# Side-chain replacements in a nanobody against a phage gp6-like head-tail connector protein

Target, a phage gp6-like head-tail connector protein: MEKSVLPLLKARLGISTDVRDPLLNAIISGIGSDCENTYGITLEEGKPEHILFVLDWATWKYQHPEDGTTPRSIQFRLKNLIIGKVGVSNEQSDVG

Starting nanobody, numbered sequentially rather than by an antibody scheme: EVQLVESGGGLVQPGGSLRLSCAASGFPIDSDKWIHWVRRAPGKGEELVARMIPDLDFTYYADSVKGRFTISADISKNTAYLQMNSLRVEDTAVYYCARSSRGPGDLSSLDGIDHWGQGTLVTVSS

Folding the sequences together gives this model.
């Protein structure tokens, strides 16, 4: 995940130096560990939706370093990843 | 120490309702731990009924109970619940509250459960 996400994360945050790379990689790897250990999710670099998910969550964690909570948009995507179904139908009104 | 204490089992008629409670101690129920309800019917193995991870407000139900049962938690009481509606004779079982520190790879699997309650008997009979 780190190799795929780090360049995108730096571009999104406007970071051009390598000074913050240890921090950014720690955030990325921490997300991967939480997904596997807590939620039972194996993230794959071959899946663009997984890369964008890690990118969005890492962006949020970088911008909110003291906040231990998970934003609702990330919670929703985690729920979909846990189910193993990511797609259009997860936003339909008949989901219980 | 981690403890899970179930209550609320009993005898109920088909079509009736029953609410099970699972009082947790030794960990906060709003943590990153999974809470499960598992049942064992007479002459059968263990079957997942429902599970949740309160951290995400995520719930999952076995197909056999979906739409009839609801898992929930009251964080202030550190207690999980199973609301069972439209009960059927085939719901007769000992119901266990359980916990795991690791997420299941398969949402129907019981792998990774590290603590079990004592169980509470639910009998659905005319």
């Amino acid at each position: 995940m780190e190799k795929s996400v780090l360049p995108l994360l730096k571009a999104r945050l406007g970071i051009s130096t390598d000074v913050r790379d240890p921090l950014l990689n720690a955030i990325i790897s921490g997300i991967g560990s939480d997904c596997e250990n807590t939620y039972g999710i194996t993230l794959e670099e071959g899946k663009p939706e997984h890369i964008l998910f890690v990118l969005d969550w890492a962006t949020w964690k970088y911008q909110h370093p003291e906040d231990g909570t998970t934003p609702r948009s990330i919670q929703f995507r985690l729920k979909n990843l846990i189910i193993g179904k990511v797609g259009v139908s997860n936003e339909q009104s008949d989901v219980g | 120490e981690v403890q899970l204490v179930e209550s609320g089992g009993g005898l109920v008629q088909p079509g009736g309702s029953l609410r099970l409670s699972c009082a947790a101690s030794g960990f906060p129920i709003d943590s990153d731990k999974w809470i499960h309800w598992v049942r064992r019917a007479p002459g059968k193995g263990e079957e997942l009924v429902a599970r949740m991870i309160p951290d995400l407000d995520f719930t999952y139900y076995a197909d056999s109970v979906k739409g009839r049962f609801t898992i929930s938690a009251d964080i202030s009481k550190n207690t999980a619940y199973l609301q069972m509606n439209s009960l059927r004779v085939e719901d007769t079982a000992v119901y266990y509250c359980a916990r795991s520190s690791r997420g299941p790879g398969d949402l129907s699997s019981l792998d990774g459960i590290d603590h079990w309650g004592q169980g509470t008997l639910v009998t659905v009979s005319s």

All structures and binding outcomes here are computed predictions, not laboratory measurements.

## S to G at position 101, R to K at 102, G to E at 103

In the binder's CDR3, S101 grazes target N37, R102 grazes target N37 and T38, and G103 makes backbone-to-backbone hydrogen bonds with both. Replacing all three is predicted to weaken binding. No reliable pose emerges. Glutamate may hinder the close backbone approach that glycine allows, but its effect is not isolated.

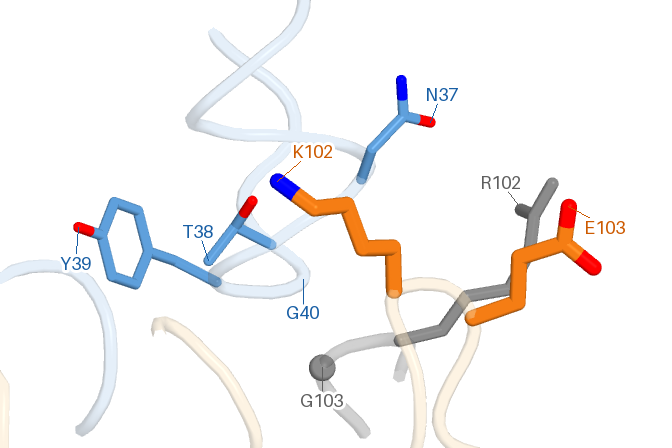
G to E at position 103 and R to K at 102, overlaid near target N37 and T38, with old side chains gray, new ones orange and target residues blue. The close-ups each come from a single predicted structure, whose polar contacts are dashed; the text follows the consensus of the predictions, so the two can differ.

## F to Y at position 58

Binder F58, in CDR2, rests against the target's helical residues K79, I82 and I83. Adding a hydroxyl is predicted to impair binding. The variant cannot be placed confidently, perhaps because this largely nonpolar patch suits a polar group poorly.

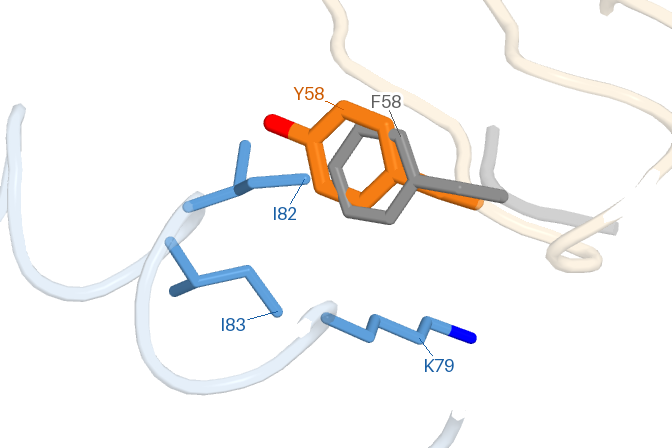
F to Y at position 58, beside target K79, I82 and I83.

## D to G at position 55, S to G at 101

Binder D55 hydrogen-bonds to target Y39, while binder S101 only brushes target N37. With glycine at both positions, predicted affinity decreases. The pose is uncertain; a lost hydrogen bond or looser loops could be responsible.

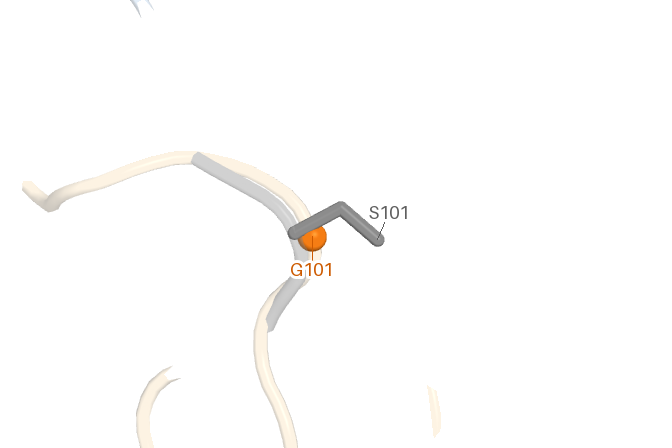
S to G at position 101, overlaid on the parent pose, with no target residue nearby.

## G to K at position 105

Binder G105 makes marginal contact with target G40. Lysine here is predicted to be neutral, and the parent sequence stays unchanged. K105 forms a salt bridge with target E36, and binder L107 gains contact with target K85. The cost of desolvating and ordering the lysine may offset these gains.

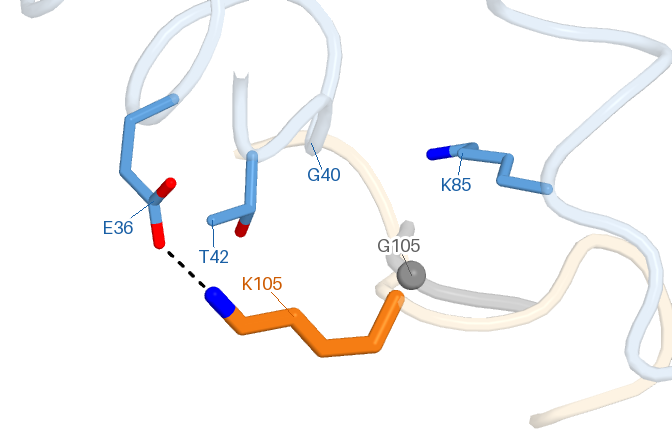
G to K at position 105, with target E36, G40 and K85.

## F to D at position 58

This variant exchanges the binder ring lying on target K79, I82 and I83 for a short acid. The predicted effect is negative. No dependable pose results. Aspartate probably cannot cover the two isoleucines, whatever attraction the lysine offers.

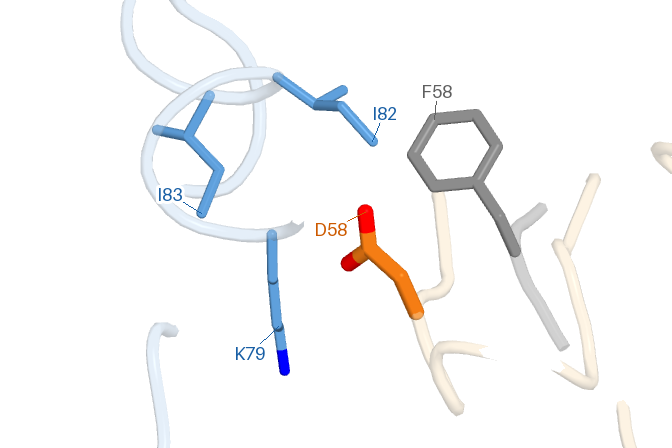
F to D at position 58, facing target K79, I82 and I83.

## W to Y at position 34, R to A at 102

Binder W34, in CDR1, hydrogen-bonds to the target's T38 backbone and lies against its Y39 and I82. Binder R102 lightly contacts target N37 and T38. The pair of replacements is predicted to be deleterious. The binder's placement becomes uncertain. Tyrosine may fail to reproduce the indole's geometry, though losing the arginine could also matter.

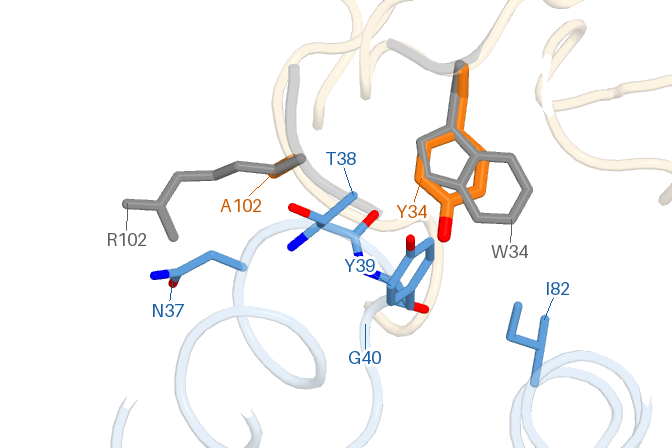
W to Y at position 34 and R to A at 102, overlaid near target T38, Y39 and I82.

## L to N at position 56

Binder L56 nestles among target Y39, Q75 and L78, and its backbone hydrogen-bonds to target K79. Asparagine is predicted to weaken binding. There is no trustworthy pose to inspect, but an amide is probably a poor substitute for leucine's hydrocarbon surface.

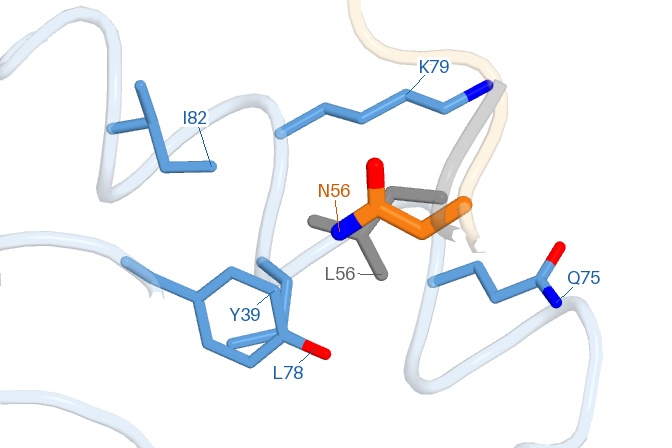
L to N at position 56, overlaid among target Y39, Q75 and L78.

## D to K at position 32, K to Q at 33, G to K at 105

Binder D32 leans on target T38, binder K33 has no stable target contact, and binder G105 skims target G40. Predicted affinity increases greatly, and this variant becomes the parent sequence.

K32 keeps the contact with target T38 and adds a salt bridge to target D34. K105 makes a backbone hydrogen bond to target K85, while binder W34 loses its packing against target Y39. Exchanging an acid for a base near a target aspartate is a plausible source of the gain, especially as K105 alone makes no evident difference. Still, the contributions of the three replacements cannot be separated.

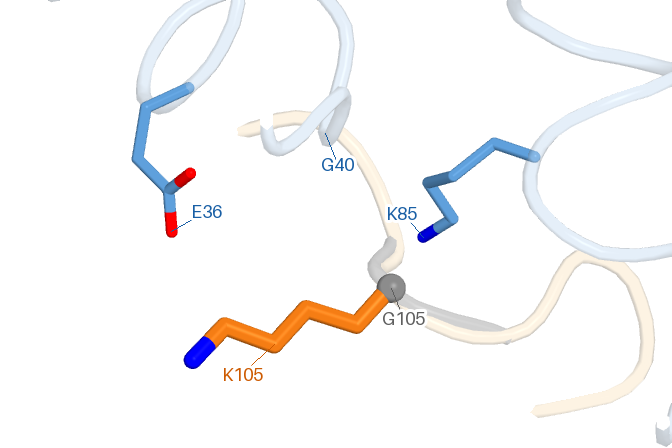
G to K at position 105 near target E36, G40 and K85, with the earlier binder overlaid on the new pose.

## M to I at position 52, D to E at 55

Binder M52 has no consistent target contact, and binder D55 now only grazes target Q75. Predicted binding is essentially unchanged, so neither replacement is kept. E55 hydrogen-bonds to target Y39 and binder W34 regains contact with that ring, but binder K105 loses its bond to target K85. These changes may cancel.

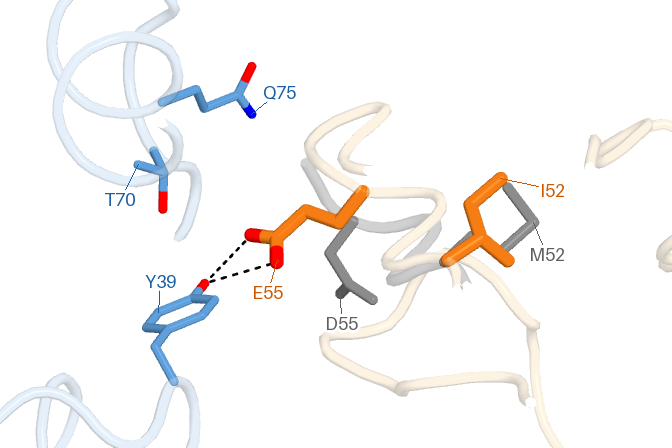
D to E at position 55 and M to I at 52, with target Y39, T70 and Q75.

## P to T at position 28

Binder P28 makes no lasting contact with the target. Threonine is predicted to be neutral and is not carried forward. It finds no partner either. The bond from binder K105 to target K85 disappears again, suggesting that it contributes little.

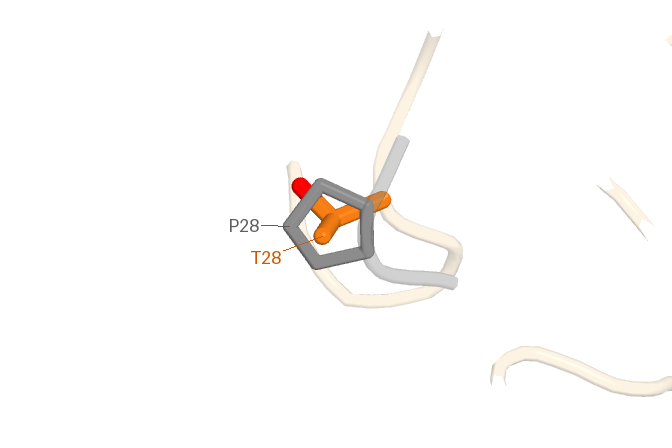
P to T at position 28, with no target residue in range.

## D to S at position 106

Binder D106 sits near another negative charge, target E91. Removing the binder's charge is predicted to impair binding. S106 only brushes target K85, and binder K32 loses its packing against target T38. Relieving repulsion would ordinarily help, so the local contacts do not explain the result.

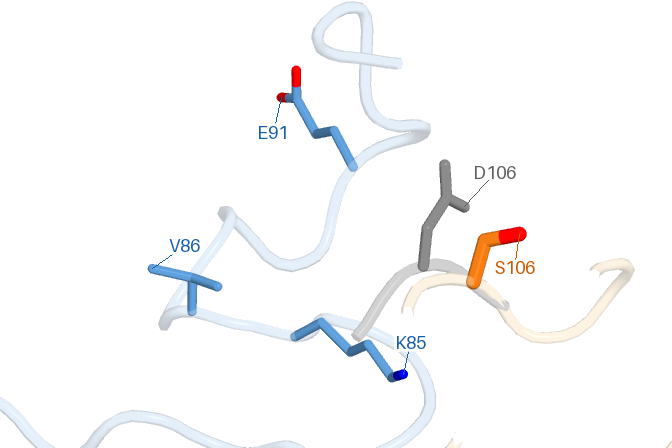
D to S at position 106, near target K85, V86 and E91.

## D to Y at position 57, D to R at 106, L to K at 107

The binder's D57 lightly touches target K79, its D106 neighbors target E91, and its L107 covers target I82 and V86. Predicted affinity decreases sharply for this variant. No convincing pose remains. Placing lysine on a hydrophobic patch is a likely cost, although either other replacement could contribute.

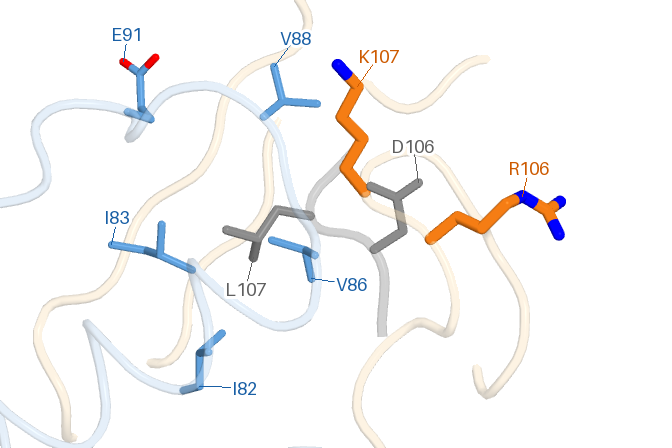
L to K at position 107 and D to R at 106, with target I82, V86 and E91.

## L to V at position 56, D to T at 57, F to Y at 58

Binder L56 contacts target Y39, Q75, L78 and K79, with a backbone hydrogen bond to the last. Binder D57 grazes that lysine, and binder F58 lies across it and target I82 and I83. Together, the replacements are predicted to weaken binding.

V56 and Y58 both lose target K79 while keeping their other partners, and T57 still only grazes it. Binder D55 gains a hydrogen bond to target Y39, apparently too little to make up for the looser fit around the lysine.

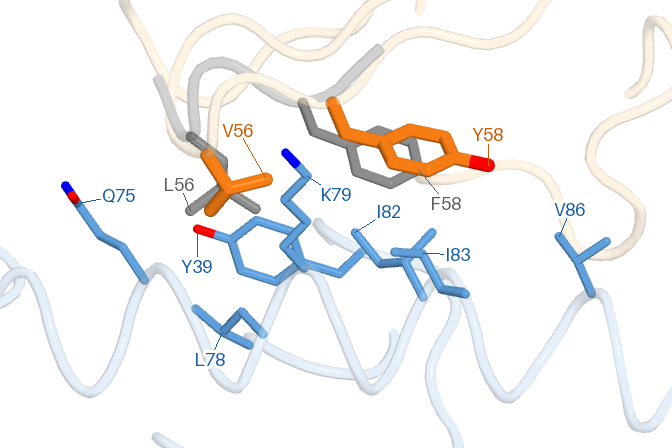
L to V at position 56 and F to Y at 58, with target Y39, L78, K79 and I82.

## L to E at position 56

Here an acid replaces the binder leucine seated among target Y39, Q75, L78 and K79. The predicted effect is strongly negative. E56 hydrogen-bonds to target Y39 and Q75 and still lies against the tyrosine, but loses target L78 and K79. Although binder W34 and L107 gain packing, the new polar bonds probably cannot repay the cost of putting a charge in a hydrophobic site.

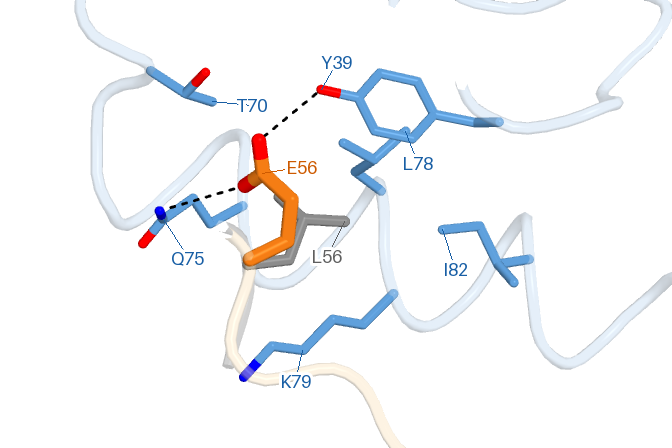
L to E at position 56, among target Y39, Q75, L78 and K79.

## D to E at position 55, D to A at 111

Binder D55 just reaches target Q75, and binder D111 has no persistent target contact. This variant is predicted to improve binding and becomes the parent sequence.

E55 hydrogen-bonds to target Y39 and T70, A111 makes no regular contact, and binder K105 gives up its bond to target K85. Glutamate's extra reach may help. However, E55 brings no predicted gain when paired with I52, so it cannot take sole credit.

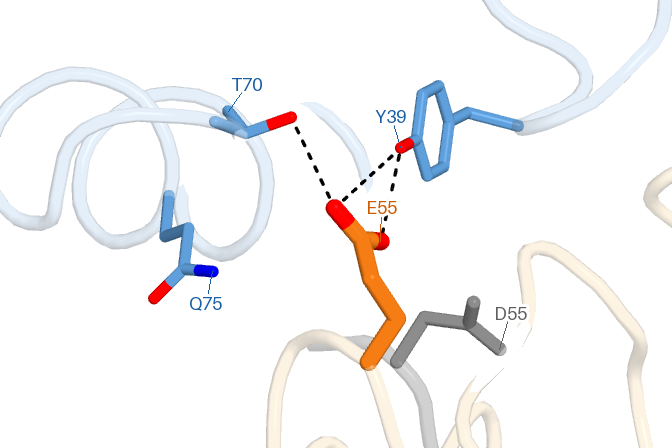
D to E at position 55, beside target Y39, T70 and Q75.

## K to Q at position 32, D to W at 57, G to L at 103

Binder K32 pairs with target D34 and rests on target T38. Binder D57 skims target K79, and binder G103 bonds to the target backbone at N37 and T38. The combination is predicted to be deleterious.

The pose shifts, and Q32 lacks the salt bridge. W57 engages target R72 and K79, while L103 meets target Y39 and I82 but loses the N37 bond. Binder W34 loses its bond to target T38, and binder I53 and E55 lose interactions with target Y39. The added bulk may create contacts at the expense of existing ones.

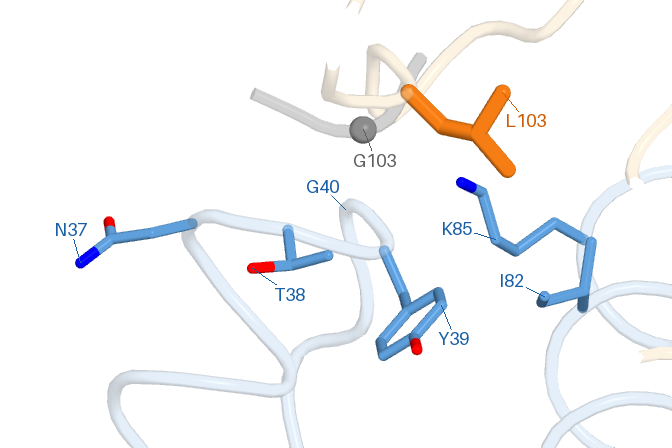
G to L at position 103, with target N37, T38, Y39 and I82.

## S to P at position 31

Binder S31, in CDR1, has no stable contact with the target. Proline is predicted to strengthen binding and joins the parent sequence.

P31 has no steady partner either, but neighboring K32 trades its salt bridge with target D34 for hydrogen bonds to target Y39 and T70. Binder D57 gains a backbone hydrogen bond to target K79, and binder K105 loses contact with target G40. Proline may act indirectly, restricting the loop to a favorable shape.

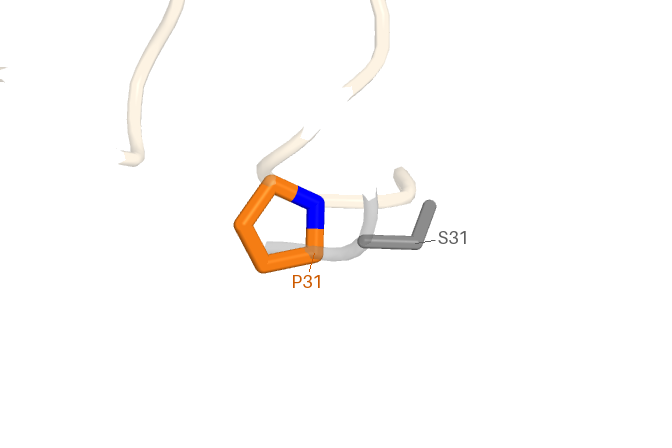
S to P at position 31, with no target residue close by.

## W to T at position 34

Binder W34 bridges the target's T38 backbone and I82. Threonine is predicted to impair binding severely. T34 scarcely reaches target T38, binder K32 loses both hydrogen bonds, and binder E55 loses its bond to target Y39. The large indole appears to support the surrounding polar network as well as making its own contacts.

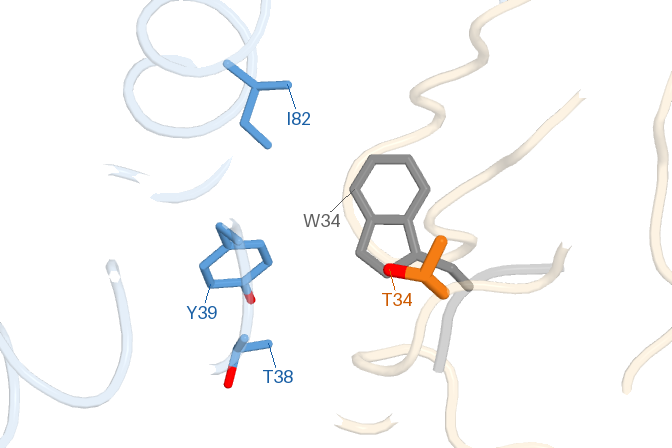
W to T at position 34, near target T38, Y39 and I82.

## D to Y at position 57, R to H at 102, G to T at 103

The binder's D57 backbone hydrogen-bonds to target K79, its R102 to target N37, and its G103 to the target backbone at N37 and T38. With these three replaced, predicted affinity decreases greatly. No reliable pose is found. Branched threonine may disturb the backbone pairing, but the cause is unresolved.

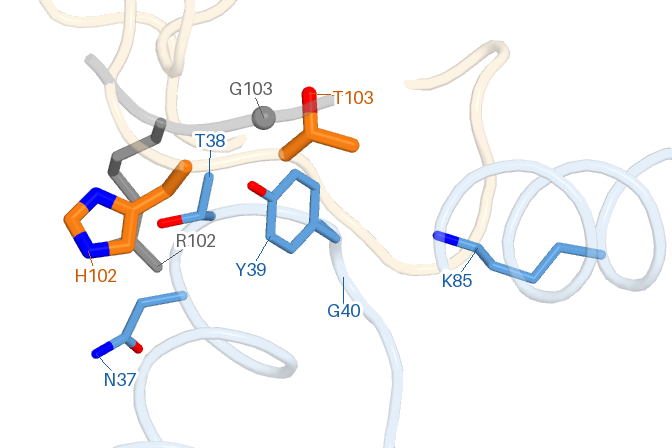
G to T at position 103 and R to H at 102, overlaid near target N37 and T38.

## The final design and what the predictions favor

The best design is the variant that adds proline at position 31: EVQLVESGGGLVQPGGSLRLSCAASGFPIDPKQWIHWVRRAPGKGEELVARMIPELDFTYYADSVKGRFTISADISKNTAYLQMNSLRVEDTAVYYCARSSRGPKDLSSLAGIDHWGQGTLVTVSS

It carries P31, K32, Q33, E55, K105 and A111. It is predicted to bind far better than the starting nanobody, with moderate confidence in the modelled interface.

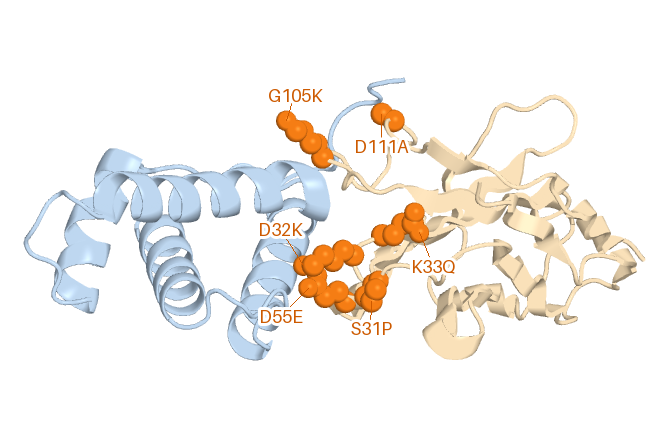
The final complex, with the target pale blue, the binder pale orange and side chains that differ from the start as orange spheres.

The predictions favor a hydrophobic core against the target's helices. Binder position 34 suits tryptophan, which spans target T38 and I82. Position 56 suits leucine against target Y39, Q75 and L78, and position 58 suits phenylalanine against target K79, I82 and I83. Single replacements support all three preferences. Binder I53 on target Y39 and binder L107 on target I82 and V86 extend this surface, though neither is tested alone.

Around that core, the favored design has long polar side chains, K32 and E55, reaching target Y39 and T70, with proline at position 31 probably shaping CDR1. In CDR3, G103 pairs with the target backbone. Every variant replacing it has lower predicted affinity, although each also carries other changes. Binder K105 ends in a salt bridge with target E36, but brings no predicted gain alone.

The predictions argue against shrinking binder W34, making positions 56 or 58 more polar, or removing D106 merely because a target acid lies nearby. More tentatively, they disfavor a side chain at position 103 or a charge at position 107.